A tryptophan near the start of the chain is the most distinctive residue of this site on a VOC family protein from Eubacteriales. It is joined there by strands of mixed hydrophobic and charged residues and by an acidic loop. The binder was a nanobody, numbered here sequentially along its chain.

Target, possibly one domain of the protein: MKFLWTTLHVKNLEESITFYSRIISLQVVNRFKAGKGVEIAFMGNGVEGETLVELLEDENHDNVSFGGAVSIGFSITSVEDMMKSLEERNIKIYGGPFETPDALFFFIKDPSGFTVQLFQYK

Starting nanobody: QVQLQESGGGLVQAGGSLRLSCAVSGSSFDDYNYGWYRQAPGKQREFVASINTDGRAYYRDSVKGRFTISRDNAKNTVYLQMNSLKPEDTAVYYCNAILAGDRFAFRFRKYWGQGTQVTVSS

Predicted structure:
Amino acid sequence: MKFLWTTLHVKNLEESITFYSRIISLQVVNRFKAGKGVEIAFMGNGVEGETLVELLEDENHDNVSFGGAVSIGFSITSVEDMMKSLEERNIKIYGGPFETPDALFFFIKDPSGFTVQLFQYK
Amino acid sequence: QVQLQESGGGLVQAGGSLRLSCAVSGSSFDDYNYGWYRQAPGKQREFVASINTDGRAYYRDSVKGRFTISRDNAKNTVYLQMNSLKPEDTAVYYCNAILAGDRFAFRFRKYWGQGTQVTVSS
Repeated sequence: MKFLWTTLHVKNLEESITFYSRIISLQVVNRFKAGKGVEIAFMGNGVEGETLVELLEDENHDNVSFGGAVSIGFSITSVEDMMKSLEERNIKIYGGPFETPDALFFFIKDPSGFTVQLFQYK
Repeated sequence: QVQLQESGGGLVQAGGSLRLSCAVSGSSFDDYNYGWYRQAPGKQREFVASINTDGRAYYRDSVKGRFTISRDNAKNTVYLQMNSLKPEDTAVYYCNAILAGDRFAFRFRKYWGQGTQVTVSS
């Protein structure tokens, strides 16, 4: 089995594309209208065979909530540098920094309230 | 079966321009999203640009503002205008076709051309 993608139902597709592009450094690798007010964007590094983040906006969906039980993680080079960059952009840190013997990490929210973990291997 | 034929590659000096063409046959041109990908020696094929059925375009960040994708539905042709070329743009460029509105076609049923070489000298 291969992990193909995760699907996030988002409040605003353009805002989510901007977040996953500028903050997480992913790219739109495919985007299309799926009919009746549904639009989809696949986000990735632009490399063949990668696991993707699928952003789905349904204009007929009035309320979007992820709860607190689900998150996705992305690797970063430096927690210190990333936290400084996010502070300069006025992006709130929702948890951390935390340290384990092998890692540093912290949490932010995407524009739809979905939890994103930013993770540094030591 | 969708068939794709790239042309317009060549050798150009840094700062120069090229226009790539992708002639499409064997199916209904209007039903597909088209894209340009590139592969440098020893690297994975990477996303460059895409254009959907309604003409909306997406770009890899490193080419944004320099490259323009377009489609001519009357000529069944996709174009990539490449301006301000840099040595790092050197690659084989491939066009592709993905059936629009098919959520799974992006991963499992892409049609590719044979590629055209672009070489940017310093």

All structures and outcomes were computed, and none was measured. Each variant was made from the best design so far, called the parent, and compared with it.

In the starting model, the binder's F104 lay against target W5, and its F106 against V29, N30 and L52. Binder Y58 rested on target V28 and R31, while framework residues Q44 and F47 met the loop at target G46 and V47.

## Variant 1

Predicted affinity after Y58→F + R103→E + F108→D stood below the parent's. No reliable pose emerged. In the parent, Y58 hydrogen-bonded to target R31, R103 formed a salt bridge with target E54, and F108 only grazed target L4. Losing the tyrosine hydroxyl and placing an acid opposite E54 were both plausible costs. The starting design remained the parent.

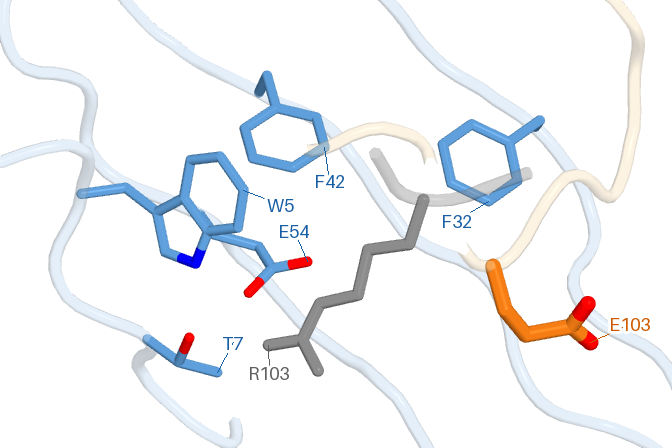
R103→E, overlaid on the parent's pose near target W5, F32 and E54, with the old side chain gray, the new one orange and target residues blue. Dashes in these pictures mark polar contacts in a single prediction; only those that persist from model to model count as bonds in the text.

## Variant 2

With S50→N + R107→I in place, the target was predicted to be engaged far better than by the parent. In CDR3, R107 had hydrogen-bonded to the backbone of target L4 and E50, whereas isoleucine lay against target W5 and F42. In CDR2, N50 brushed target V29 and N30, where serine had made no stable contact, and binder R60 gained contact with target Q27. Covering aromatic rings with a hydrophobic side chain probably helped, although neither edit was tested alone. This variant became the parent.

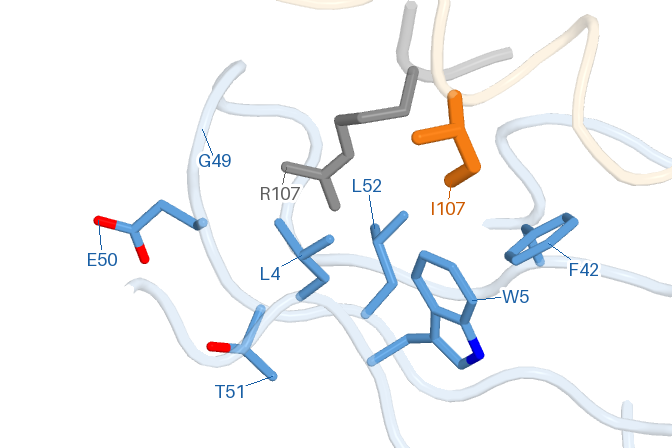
R107→I among target L4, W5, F42 and E50.

## Variant 3

After Y58→D + Y59→R + R103→I, the binder showed a loss in predicted affinity. D58 still reached target V28 but no longer R31, and R59 lost a faint contact with target Q27. I103 preserved the arginine's packing on target F32 and I40, but not its hydrogen bond to T7 or salt bridge with E54. Binder R60 and F104 also lost contacts, while R56 and W112 gained some. Hydrophobic packing apparently could not replace the polar bonds, and the parent was retained.

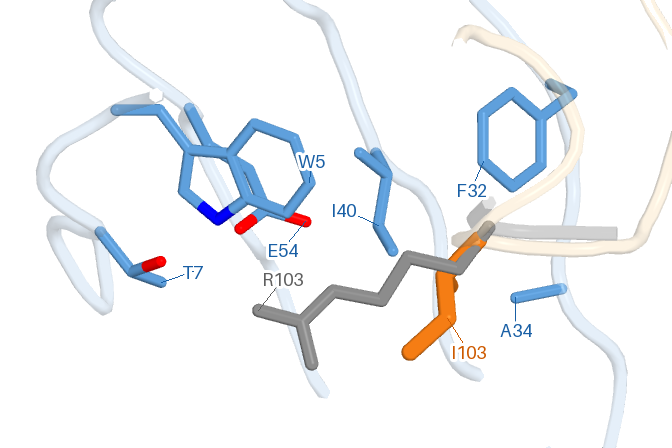
R103→I beside target T7, F32, I40 and E54.

## Variant 4

Modelled affinity after Y58→R + D102→E + R103→Q stood far below the parent's, and the binder could not be placed reliably. Arginine at 58 would have faced the like charge of target R31, and neutral glutamine at 103 could not form a salt bridge with target E54. D102 had only skimmed target F32, so its role was less clear. The edits were discarded.

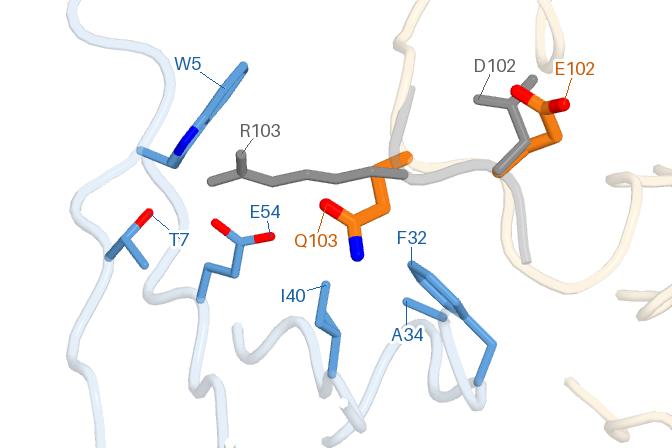
R103→Q + D102→E, overlaid on the parent's pose near target F32, I40 and E54.

## Variant 5

With N50→Q + F104→V in place, the target was engaged far worse in the prediction. Q50 hydrogen-bonded to target N30 and the R31 backbone, but binder N33 lost its bonds to those same partners, suggesting that the longer amide displaced it. V104 still touched target W5. Elsewhere, binder R45 lost its packing on target E48, and binder R56 approached the like charge of target K33. The parent was unchanged.

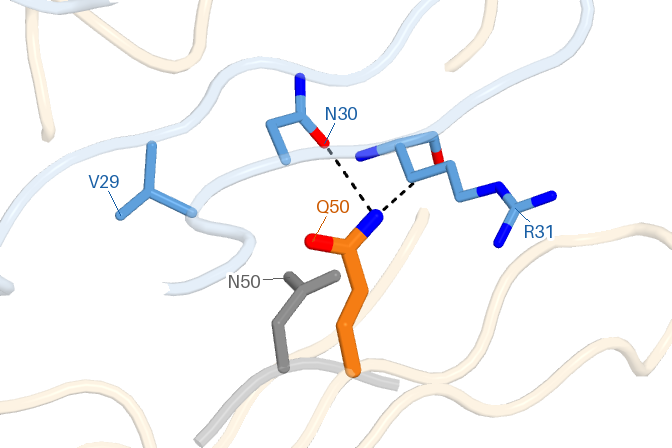
N50→Q beside target V29, N30 and R31.

## Variant 6

After N52→H + Y58→W + Y59→F, the binder showed a large loss in computed affinity, with no dependable pose. N52 and Y58 had both lain against target R31, so larger rings at these positions may have crowded it. Tryptophan also lacked the hydroxyl available to Y58 for hydrogen bonding. Y59 had been peripheral. None of the edits was kept.

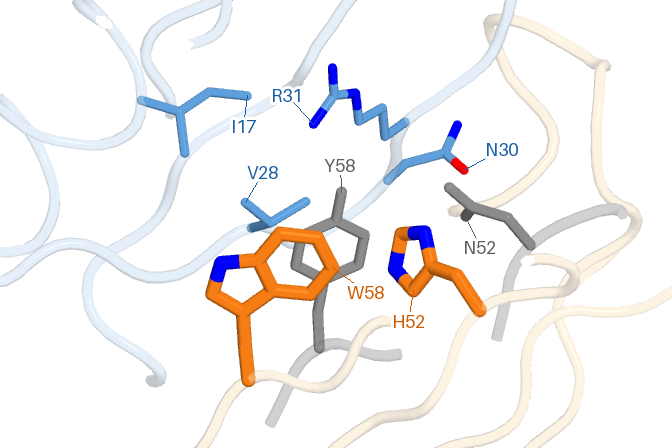
Y58→W + N52→H near target V28, N30 and R31.

## Variant 7

Predicted affinity after Y58→F + G101→A + I107→E stood far below the parent's, and the pose was unresolved. The tyrosine hydroxyl was again removed, and glutamate brought a charge to the position that had covered target W5 and F42. Either could have been costly, whereas G101 had made only glancing contact with target F32, K33 and A34. The parent was retained.

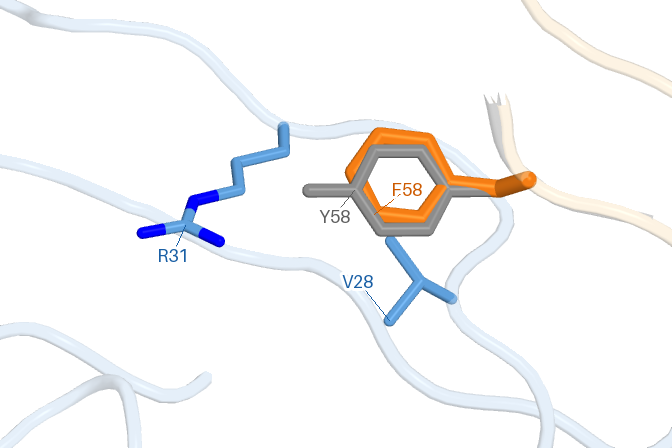
Y58→F, overlaid on the parent's pose beside target V28 and R31.

## Variant 8

With Y59→V + F104→Y + I107→A in place, the target was predicted to be engaged worse than by the parent. Y104 stayed against target W5, and V59 gave up only a marginal contact with target Q27. A107 still met W5 but no longer reached target F42, suggesting that alanine was too small for this aromatic patch. The variant was set aside.

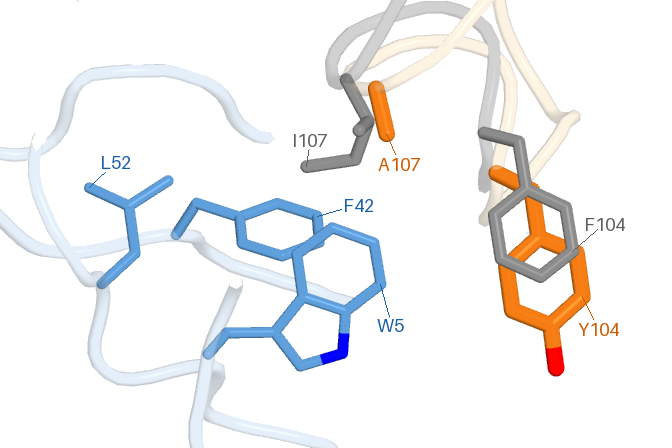
I107→A + F104→Y near target W5, F42 and L52.

## Variant 9

After N52→H + D102→S + R103→Q, the binder showed a large drop in modelled affinity and had no credible pose. Histidine altered a residue lying against target R31, and glutamine removed the charge paired with target E54. Both edits had appeared in earlier variants without a reliable pose, but neither had been isolated from other changes. The parent stayed.

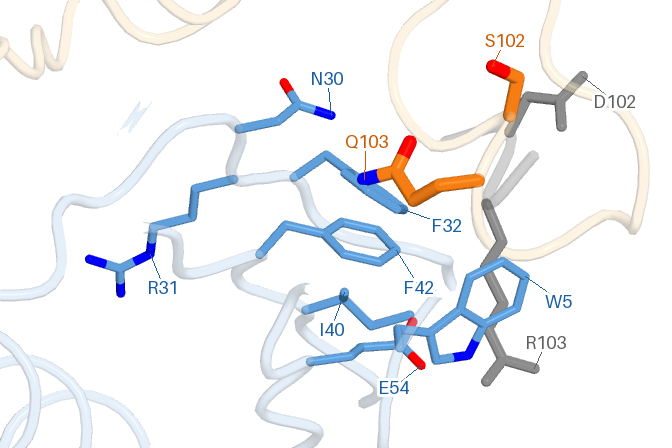
R103→Q + D102→S, overlaid on the parent's pose near target F32, I40 and E54.

## Variant 10

Computed affinity after N33→S + G101→S stood far below the parent's. In CDR1, N33 had hydrogen-bonded to target N30 and the R31 backbone, whereas serine merely brushed N30, probably being too short to make those bonds. S101 kept only a faint contact with target A34, and binder R60 left target Q27. The edits were dropped.

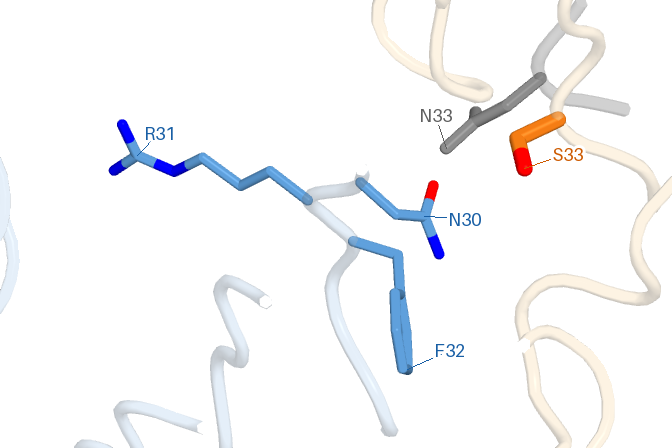
N33→S beside target N30, R31 and F32.

## Variant 11

With N52→W + G101→W in place, the target was engaged far worse in the model, and no trustworthy pose was found. Bulky, rigid rings replaced small residues next to target R31 and the stretch from F32 to A34. Crowding was a possible cause, though it could not be confirmed without a pose. The parent was kept.

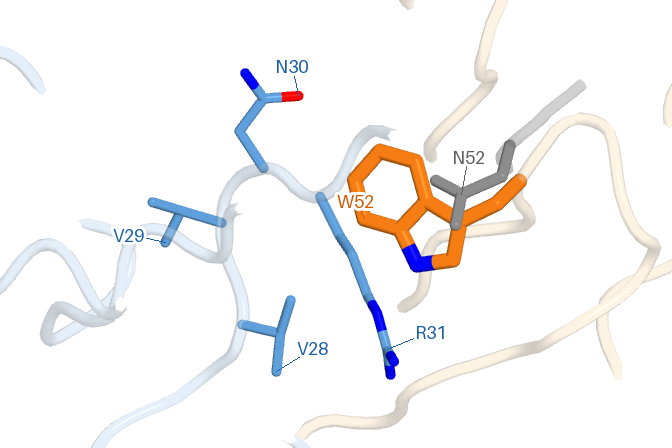
N52→W near target V28, V29, N30 and R31.

## Variant 12

After G101→R + F108→N, the binder showed a gain in predicted affinity. R101 only skimmed target F32, K33 and A34, as glycine had, and position 108 made no stable target contact before or after. The contacts therefore did not explain the gain. This variant became the parent.

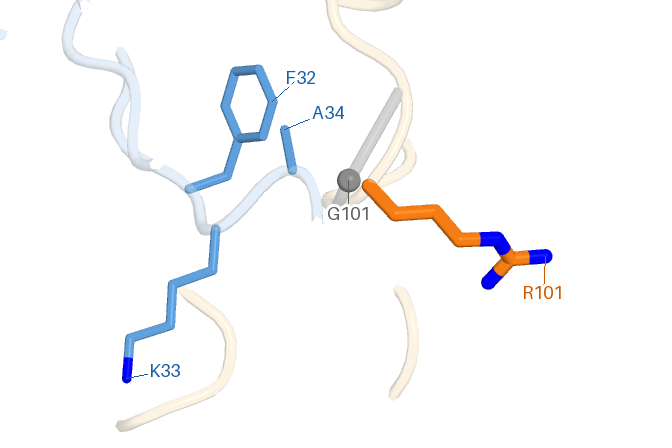
G101→R beside target F32, K33 and A34.

## Variant 13

Modelled affinity after N33→V + R101→K stood below the parent's. Valine has no polar side-chain group, and it merely grazed target N30, R31 and F32 where asparagine had made hydrogen bonds. K101 lost a light contact with F32. Binder N50 gained a bond to the target V29 backbone and binder R56 settled against target R31, but these apparently did not compensate. The parent was retained.

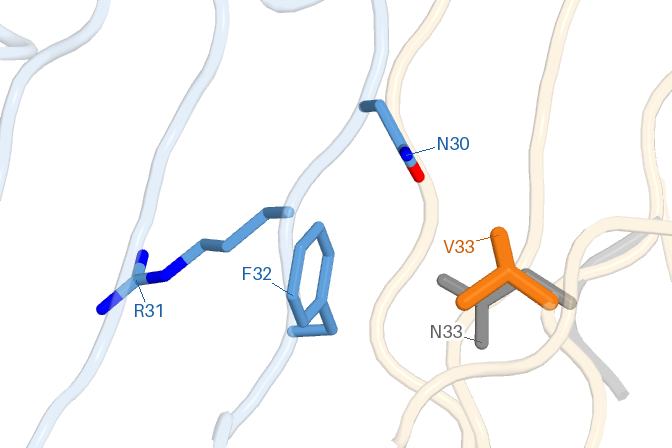
N33→V beside target N30, R31 and F32.

## Variant 14

With A105→S + F106→W + R109→K in place, the target was predicted to be engaged better than by the parent. W106 kept the phenylalanine's contacts with target V29, N30 and F42, gave up L52, reached W5 and hydrogen-bonded to T51. Binder N50 gained bonds to the backbone of target V28 and V29. Binder R103 shifted its packing from target I40 to F42, and binder R45 lost a salt bridge with target E48.

Neither S105 nor K109 made stable target contact, so the larger indole ring, with its hydrogen-bond donor, was the likeliest contributor, though it was not tested alone. This variant became the parent.

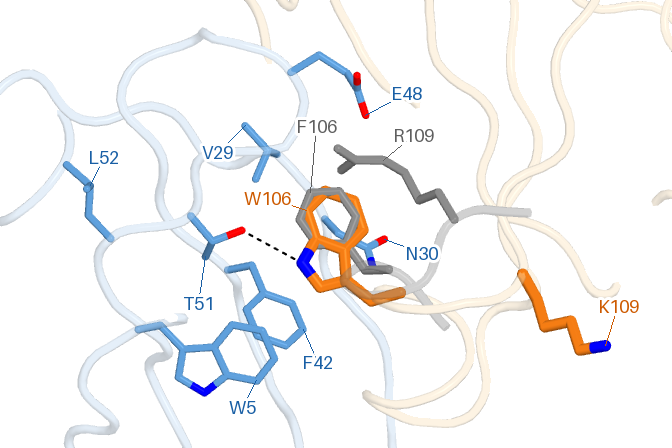
F106→W + R109→K near target W5, V29, F42, E48 and T51.

## Variant 15

After N33→A + R56→S, the binder showed a large loss in expected affinity, and its pose shifted. A33 made no stable contact in place of the bonds to target N30 and R31. R56 had formed a salt bridge with target E14, despite lying near the like charge of R31, whereas serine hydrogen-bonded to target K33. Binder Y37 and R45 lost their contacts with target E48, and Y37 bonded to target V29 and N30 instead. Removing polar anchors probably let the binder slide. The parent was retained.

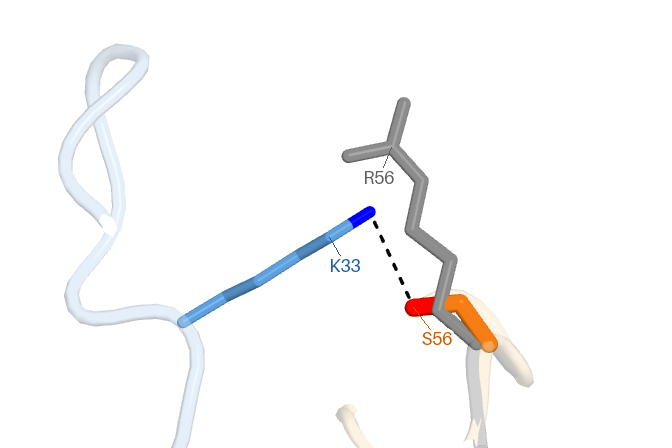
R56→S near target K33, with the parent overlaid on the new pose.

## What the predictions favored

The best design was variant 14, carrying S50→N + G101→R + A105→S + F106→W + R107→I + F108→N + R109→K. Its interface was modelled with confidence, and its predicted affinity was far above that of the start.

Final nanobody: QVQLQESGGGLVQAGGSLRLSCAVSGSSFDDYNYGWYRQAPGKQREFVANINTDGRAYYRDSVKGRFTISRDNAKNTVYLQMNSLKPEDTAVYYCNAILARDRFSWINKKYWGQGTQVTVSS

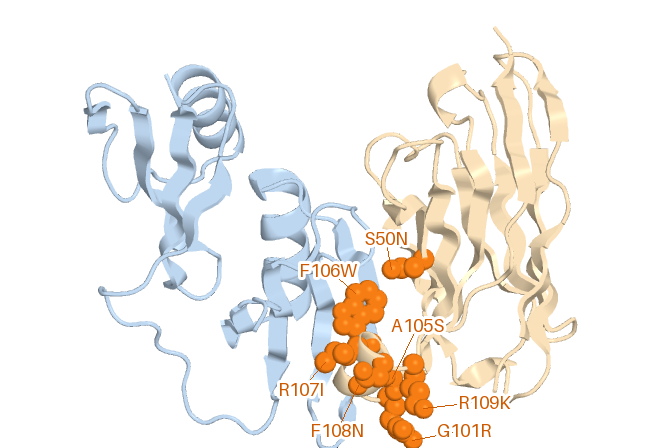
The final complex, with the target pale blue, the binder pale orange and side chains that differ from the start as orange spheres.

Because edits came in groups, preferences at single positions remained inferences. The predictions favored hydrophobic cover for target W5 and F42, supplied by a large aromatic at binder position 106 and a branched aliphatic residue at 107. Along the strand from target V28 to R31, they favored precisely sized hydrogen-bonding side chains: asparagine at binder positions 33 and 50, and tyrosine at 58. Arginines at 103 and 56 paired with target E54 and E14, while framework residues Y37, Q44, R45, F47 and W112 held the target loop from G46 to E48.

Every variant that replaced binder N33, Y58 or R103 fared worse, making these the residues to conserve. The predictions also argued against rings at 52, a longer amide at 50, and an acidic or very small side chain at 107.